This site asks a binder to cover greasy and charged surfaces at once. On the target, an antibiotic biosynthesis monooxygenase from Planctomycetia, hydrophobic side chains from strands and helices lie beside a loop rich in glycine and lysine. The hydrophobic parts offer surface to bury, while the loop offers exposed backbone and charges that are costly to take away from water without a partner. All structures and binding outcomes here are computed, and none has been measured.

Target sequence: MKINRRTLLASGTALAGLSYLGGGLQAGGAETATVPADAIILTAMVKAKTGQEEAVKKALMSMVEPTRQEPGCLCYNLHQSKSAPTNFMFYEQWASKKALDAHGKTPHMKALGGKLKGKTDKGGGVVFYELLE

Starting design, a 79-residue minibinder: QEEEEEEEEERALEAYYQIRYFIIQYGGLDADDFSPRELELFEELLRRFEKYEEDGDEESLYLLIEAFDEFQQEVEEEQ

This is the structural model for those sequences.
């Protein structure tokens, strides 16, 4: 079980360790916007049915550019596991809770379900992270 | 206080987001992959998800999490 009522609030807990801020901006080069103190960091895994890896890859790739254009998207990278090609993972950083909430309501997010219809397997999920460095 | 309220809001956002992604992912299964019980529970999950989006309070969140937990338990038992 990925989430149950005994562990739901403990799993994926975002702690008061949101410390990915502005430090990388001290280099002064191609500066990115200062990362807010409440930046949200997560991974989202999608598991393809065996034999559907390429179709799922194409569907997930369609998310990348539109998501990167969303206000508050700081990072949105798609990965495929080398050892388990059915496993895909988005690494995501969002500037705020509002930005992440808005992302879930976008037309491209809502369209993703239809593109994945018949092509996914059970076992995907979302994990939230605290930046430790 | 303020720290407890902020931590609860973060956990609520995380739970909500995990359930949203789960709904998208499970909405990607073939209809034939759902048993009648799984479909019933998934429809209840969707209804409570919409209710939580409307109300946004602690009670609707707990009900949403309960539906999610029930659906996940059913899916795991069917595997």
């Amino acid at each position: 079980m990925k989430i149950n009522r005994r562990t739901l609030l403990a799993s994926g807990t975002a702690l008061a360790g949101l410390s990915y801020l502005g430090g990388g901006l001290q280099a002064g080069g191609a500066e990115t916007a200062t990362v807010p103190a409440d930046a949200i960091i997560l991974t989202a895994m999608v598991k393809a049915k065996t034999g559907q890896e390429e179709a799922v890859k194409k569907a997930l790739m369609s998310m990348v550019e539109p998501t990167r254009q969303e206000p508050g998207c700081l990072c949105y990278n798609l990965h495929q596991s080398k050892s388990a090609p059915t496993n895909f993972m988005f690494y995501e950083q969002w500037a705020s809770k509002k930005a992440l909430d808005a992302h879930g309501k976008t037309p491209h997010m809502k369209a993703l379900g239809g593109k994945l219809k018949g092509k996914t397997d059970k076992g995907g999920g979302v994990v939230f992270y605290e930046l430790l460095e | 206080q303020e720290e407890e309220e902020e931590e609860e809001e973060e956990r609520a956002l995380e739970a909500y987001y995990q359930i949203r992604y789960f709904i998208i992912q499970y909405g990607g299964l073939d209809a034939d992959d759902f048993s009648p019980r799984e479909l019933e529970l998934f429809e209840e999950l969707l209804r409570r998800f919409e209710k939580y989006e409307e109300d946004g309070d602690e009670e609707s969140l707990y009900l949403l999490i309960e539906a999610f937990d029930e659906f996940q338990q059913e899916v795991e038992e069917e595997q």

The binder has three helices and lays the first across the site, with the following loop beside the target's K49 and K122. Each trial makes one or more replacements in the baseline, the best design so far, and is compared with it.

Trial 1 is I65W, in the binder's third helix, where the isoleucine makes no lasting contact with the target. The prediction puts it level with the baseline. The tryptophan also finds no steady partner, so its extra surface presumably goes unused, and I65 stays.

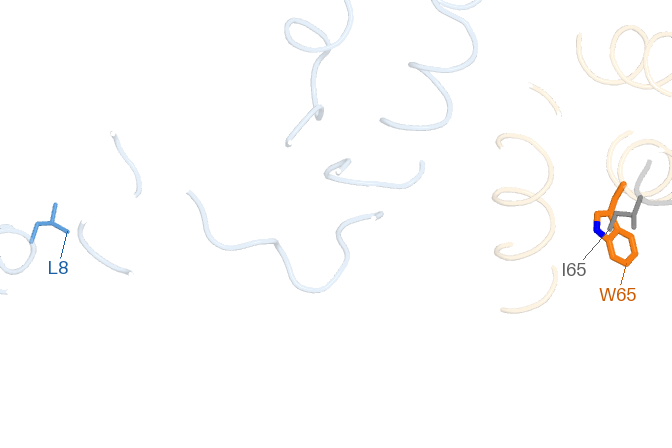
I65W near the target's L8, with the old side chain in gray, the new one in orange and target residues in blue. The close-ups each come from a single predicted structure, whose polar contacts are dashed; only those that persist from model to model count as bonds in the text.

Trial 2 makes the replacement Q72N, shortening a third-helix glutamine that has no regular hold on the target. The result is a tie, and Q72 is retained. The asparagine is equally unengaged, and although the pose shifts, the small rearrangements along the first helix bring no net predicted benefit.

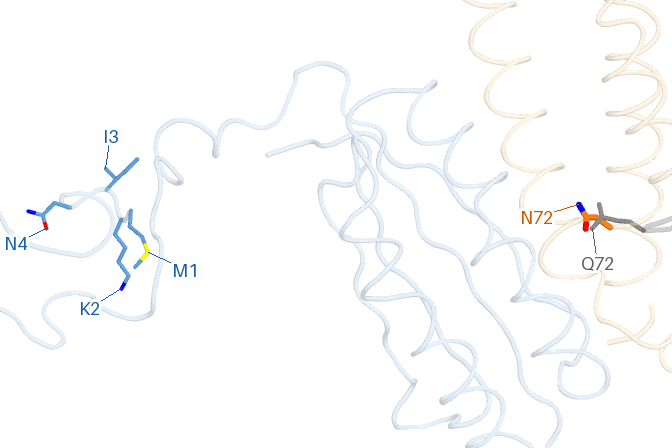
Q72N with the target's M1, K2, I3 and N4.

Trial 3, F68Y, adds a hydroxyl to another third-helix residue without a stable target contact. Predicted binding is essentially unchanged. The tyrosine gains no target partner for that hydroxyl, and the baseline keeps F68.

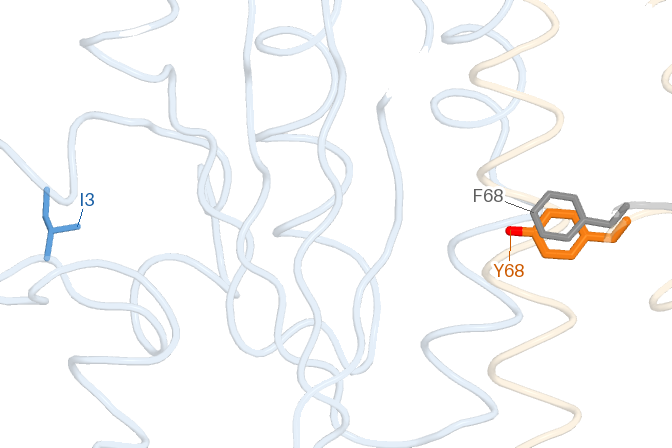
F68Y beside the target's I3.

Trial 4 reverses a charge with E76R, near the end of the third helix, where the glutamate stays clear of the target. It comes out even and is not adopted. The arginine stays clear too, probably too far away for its charge to matter.

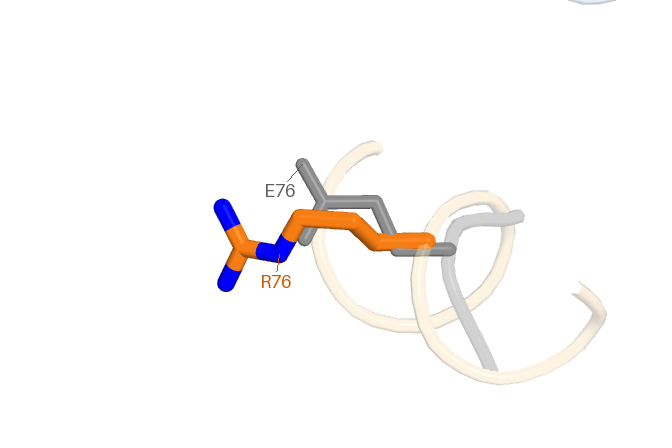
E76R, with the old binder laid onto the new pose and no target residue near enough to draw.

Trial 5 is Y21W, in the first helix, where the tyrosine rests against the target's strand residues A44 and V126. It comes out far ahead in the prediction and becomes the baseline. The tryptophan keeps both contacts, reaches the target's M45, V46, F90, L112 and G125, and hydrogen bonds to the backbone of M45. The likely reason is that the larger indole fills a hydrophobic pocket that tyrosine only partly occupied, while its ring NH finds a backbone partner, so burial leaves no polar group stranded.

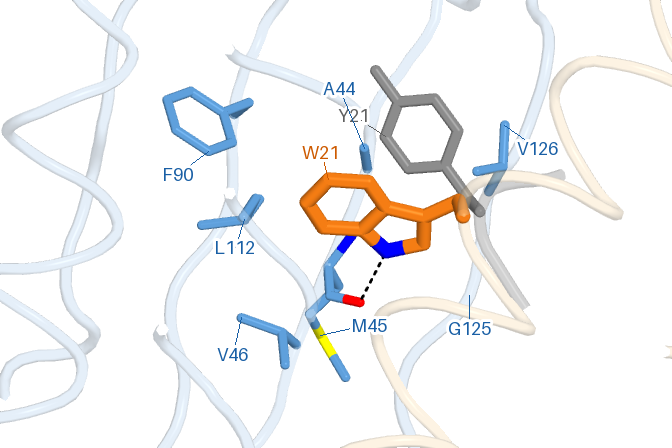
Y21W among the target's A44, M45, V46, F90, L112, G125 and V126.

Trial 6 combines L13S, E14L, Y17W and L29V. In the first helix, L13 lies against the target's K97, L100 and D101, and E14 against its F128. Y17 covers a patch including the target's L100, M109 and F128, and hydrogen bonds to its E92 and H103. In the loop, L29 touches the target's T120 to K122.

The set comes out behind in the prediction and is dropped. S13 reaches only K97, L14 still meets F128, W17 covers the same patch without the hydrogen bonds, and V29 has a smaller footprint. Lost packing or an awkwardly large ring at 17 could be responsible, but no single replacement can be blamed.

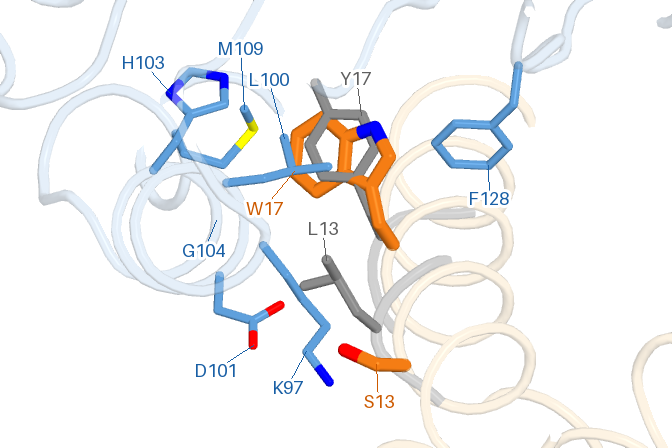
Y17W and L13S with the target's K97, L100, D101, H103, G104, M109 and F128.

Trial 7 takes L29V alone, trimming the leucine that lies along the target's T120, D121 and K122 and bonds to T120 through its backbone. The prediction finds little difference, so L29 remains. Valine preserves that bond and the packing against D121 and K122, suggesting that side-chain length matters little here and that this replacement alone does not explain trial 6.

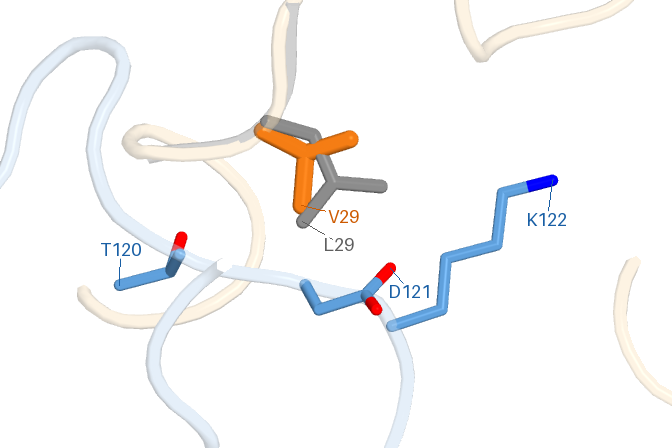
L29V against the target's T120, D121 and K122.

Trial 8 is L13F, at the leucine touching the target's K97, L100 and D101. It draws level with the baseline and is not kept. The ring sits on K97 and L100, apparently burying nothing of value beyond what leucine covered.

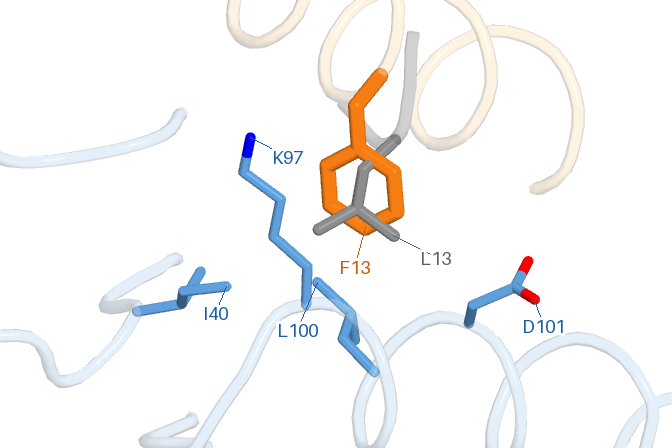
L13F with the target's I40, K97, L100 and D101.

Trial 9 brings together E6A, L13K, E14R and F22M, all in the first helix. E6 has a salt bridge and a backbone hydrogen bond to the target's K97, L13 touches its K97, L100 and D101, and E14 lies on its F128; F22 has no steady target partner. The variant comes out neither ahead nor behind, and the baseline stands. A6, K13 and M22 make no lasting contacts, while R14 still lies on F128. Unless the effects cancel, the links to K97 contribute little, as is common for exposed contacts that compete with water.

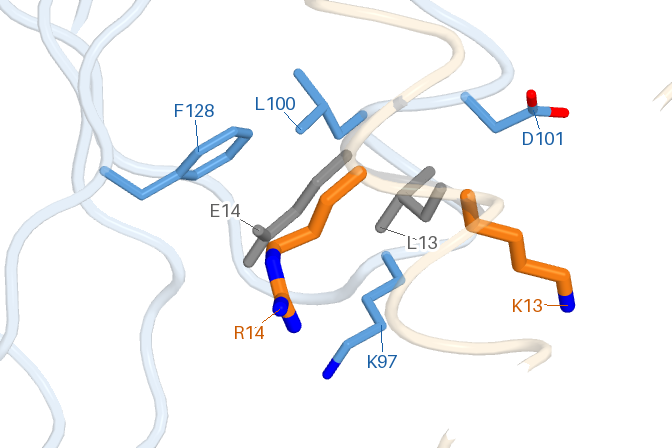
L13K and E14R with the target's K97, L100, D101 and F128.

Trial 10 applies E10D, L13K, Y26L and E38F. The binder's E10 and L13 both meet the target's K97. Y26 leans on the target's K122, and E38, from the second helix, forms a salt bridge with that lysine.

In the prediction this design falls behind, and it is discarded. The pose shifts: D10 still touches K97, but K13 only grazes it, L26 merely brushes the target's T120 and D121, and F38 packs against K122 without a charge to pair with it. The binder's G28 also loses its backbone bond to the target's K119. Since L13K was tolerated in trial 9, a disturbed hold on the target's loop is a plausible cause, though it is not isolated.

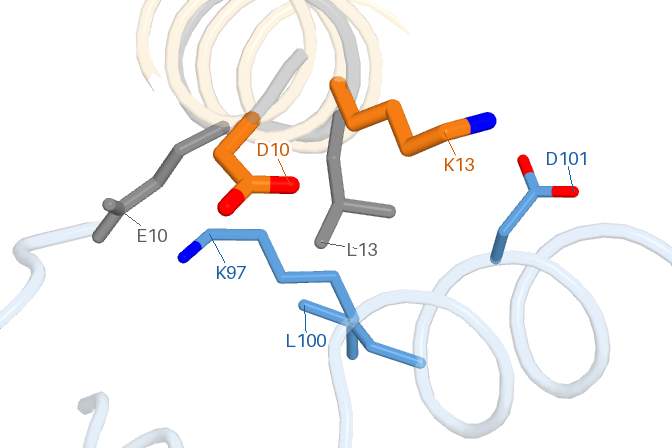
L13K and E10D near the target's K97, L100 and D101.

Trial 11, Q72M, puts a hydrophobic side chain in place of the unengaged third-helix glutamine. Predicted binding hardly moves, and Q72 stays. Like asparagine, methionine forms no steady contact, so this position seems to lie outside the working interface.

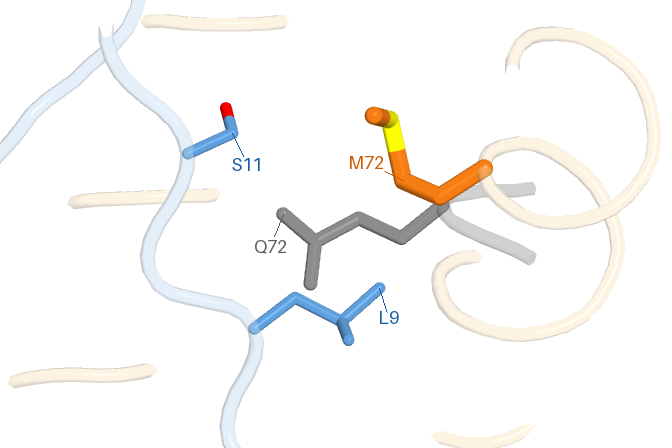
Q72M near the target's L9 and S11.

Trial 12 is G28F, at the end of the first helix, where the glycine's backbone hydrogen bonds to the target's G118, K119 and T120. It comes out behind in the prediction, so G28 is kept. The phenylalanine touches the target's G113, G114 and K117, but the backbone bonds disappear, as does the one from the binder's L29 to T120. Having no side chain probably lets glycine bring the two main chains close together, and the ring's new packing does not make up for parting them.

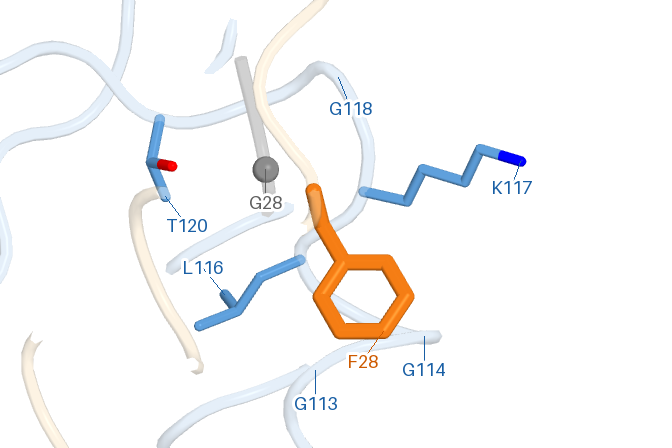
G28F with the target's G113, G114, L116, K117, G118 and T120.

Trial 13, Y17F, removes the hydroxyl from the tyrosine that covers the patch around the target's L100 and hydrogen bonds to its E92 and H103. The two designs are about equal in the prediction, and Y17 stays in the baseline. Phenylalanine retains most of the packing without either bond, which suggests that those bonds barely repay the cost of taking the hydroxyl out of water.

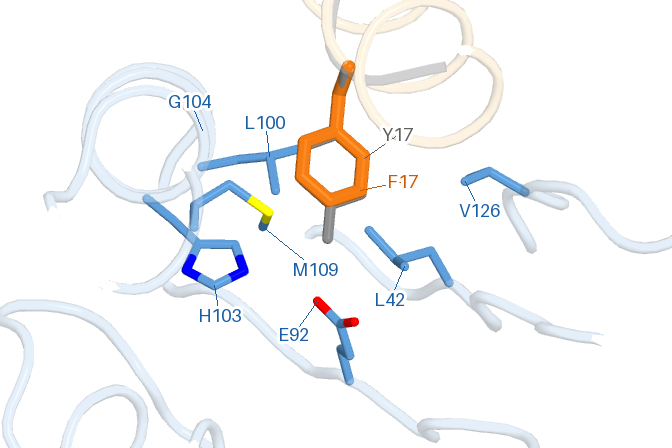
Y17F among the target's L42, E92, L100, H103, G104, M109 and V126.

Trial 14 combines L13F, Q18K, L29V and E43A. L13 touches the target's K97, L100 and D101, and L29 its T120 to K122. Q18 lies across the target's V126 and F128 and hydrogen bonds to the V126 backbone, while E43, in the second helix, has no regular target contact.

This set comes out ahead in the prediction, and all four replacements enter the baseline. F13 has the same partners as leucine, K18 keeps the packing but loses the hydrogen bond, V29 still bonds to T120, and A43 remains unengaged. Elsewhere, the binder's Y26 bonds to the backbone of the target's G123, and the binder's F34 meets K122. L13F and L29V were each neutral alone, so the gain may lie with the other two or with the combination; the contacts do not settle it.

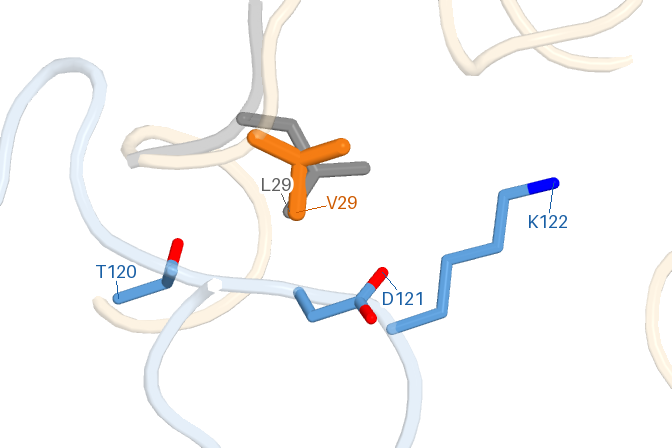
L29V beside the target's T120, D121 and K122.

Trial 15 is F13E, placing an acid where the ring touches the target's K97, L100 and D101. The outcome is a draw, and F13 carries on. Glutamate forms a salt bridge with K97 but gives up the other contacts, apparently an even trade at a position that tolerates varied chemistry.

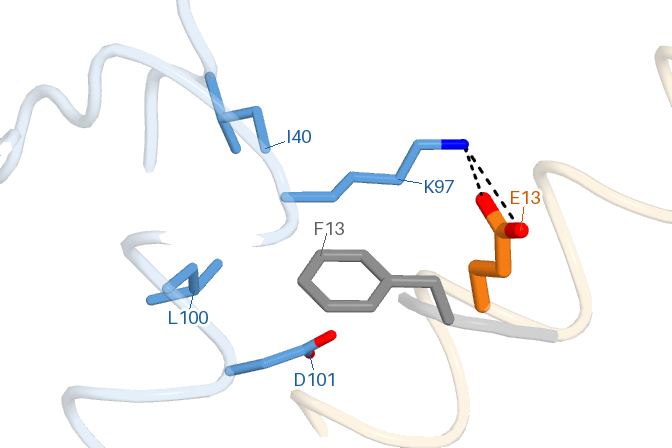
F13E with the target's I40, K97, L100 and D101.

Trial 16 makes the replacement Y17I, where the tyrosine in this baseline touches the target's L100, H103, V126 and F128. The prediction places it ahead, and it becomes the baseline. Isoleucine touches only L100 and F128. However, the binder's R20 trades a bond to the backbone of the target's G104 for bonds to that of L100 and D101, and the binder's Q25 trades D121 for G125. A compact hydrophobic side chain may let the helix settle better than an aromatic ring does, even with fewer contacts of its own.

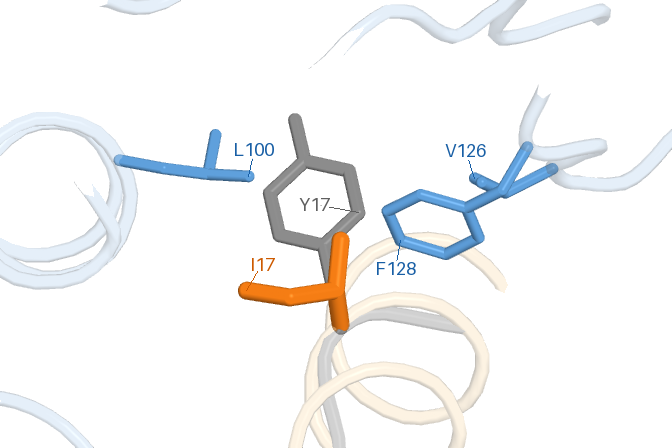
Y17I with the target's L100, V126 and F128, the old binder laid onto the new pose.

Trial 17, A12D, changes a first-helix alanine that just brushes the target's L8. It comes out level, leaving A12 in place. The aspartate has no lasting target contact and probably remains in water.

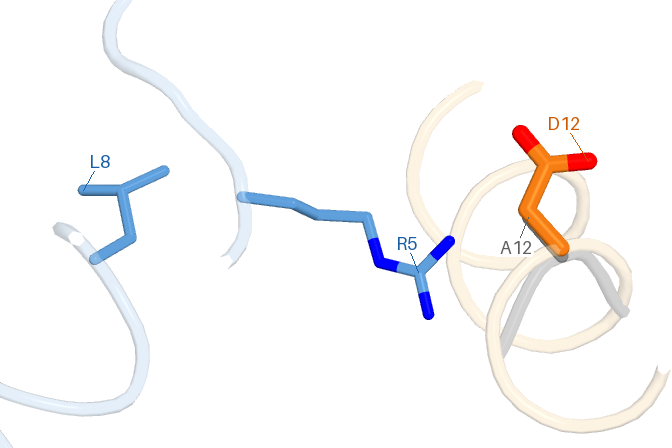
A12D near the target's R5 and L8.

Trial 18 joins F13L, I17M, D57S and E58R. F13 now touches the target's L8 and L9 as well as K97 and L100, and I17 its L100 and F128. D57, in the loop before the third helix, skims the target's I3 and N4, while E58 packs against its K2 and I3 and hydrogen bonds to the I3 backbone.

The variant comes out behind in the prediction and is set aside. L13 meets K97, L100 and D101, M17 adds the target's G104, and neither S57 nor R58 holds the target. The binder's R20 returns to its earlier bond with G104. Either the release of the target's N-terminal segment or a less favorable seating around position 17 could explain the loss.

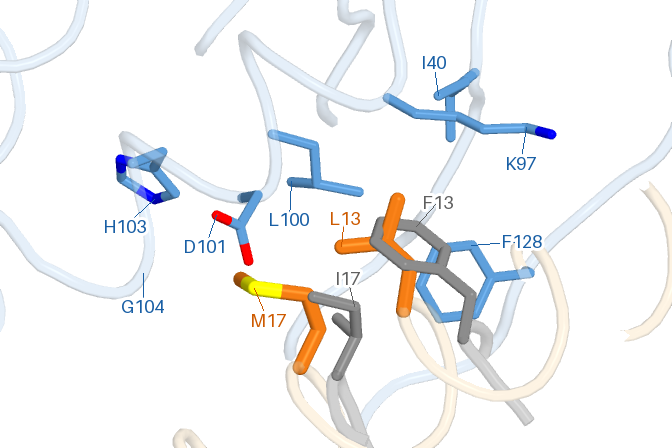
F13L and I17M with the target's I40, K97, L100, D101, H103, G104 and F128.

Trial 19 makes W21T, E53K, G56E and L61Y. W21 occupies the pocket around the target's V46 and F90 and bonds to its M45 backbone. The binder's E53 forms a salt bridge with the target's R5, G56 pairs backbone to backbone with that arginine, and L61 lightly touches the target's L8.

The prediction leaves this design behind the baseline, and none of it is kept. T21 reaches only the target's V126, and the other three new residues have no steady contacts. Given trial 5, emptying the pocket is the likeliest cause, although the lost links to R5 may contribute.

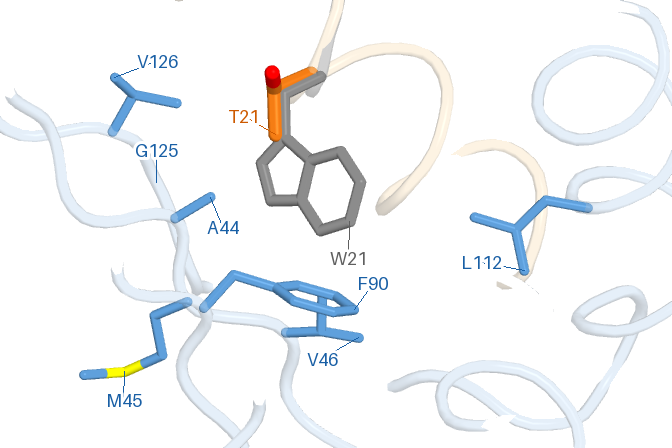
W21T with the target's A44, M45, V46, F90, L112, G125 and V126.

The best design overall is the one from trial 16, which carries L13F, Y17I, Q18K, Y21W, L29V and E43A. It comes out far ahead of the start in the prediction, and its interface is modelled with confidence.

Final design: QEEEEEEEEERAFEAYIKIRWFIIQYGGVDADDFSPRELELFAELLRRFEKYEEDGDEESLYLLIEAFDEFQQEVEEEQ

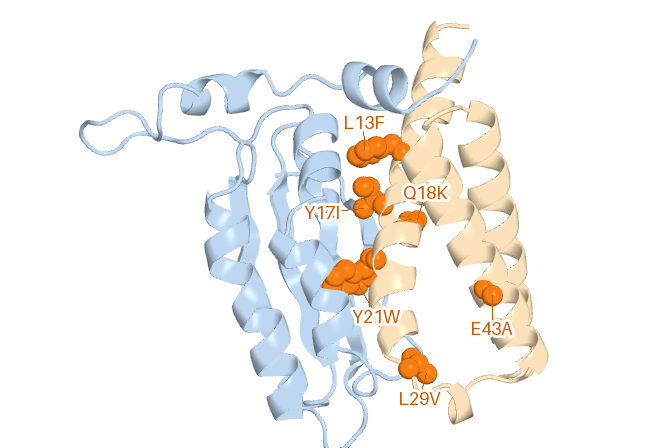
The final complex, with the target in pale blue, the binder in pale orange and side chains that differ from the start as orange spheres.

The predictions favor, above all, tryptophan at binder position 21, filling the pocket lined by the target's A44, V46, F90, L112 and V126 and bonding to the M45 backbone. At 17 they prefer compact isoleucine to tyrosine, against the target's L100 and F128. At 28 they favor glycine, whose backbone meets the target's G118 to T120, followed by valine or leucine at 29.

The binder's K18, R20, I24 and Q25 complete the modelled face, and its D30 and E38 pair with the target's K49 and K122, with Y26 also against K122. These are reasonable to preserve, though none was tested alone. The contacts from the binder's E53, G56 and E58 to the target's N-terminal segment are less certain, since they are absent from the starting model and were only changed in groups.

Position 13 accepts hydrophobic or charged side chains, and single replacements at 12, 65, 68, 72 and 76 offer no predicted gain. What the predictions argue against is a small side chain at 21, bulk at 28 and, more tentatively, removing the aromatic and acidic partners of the target's K122 together.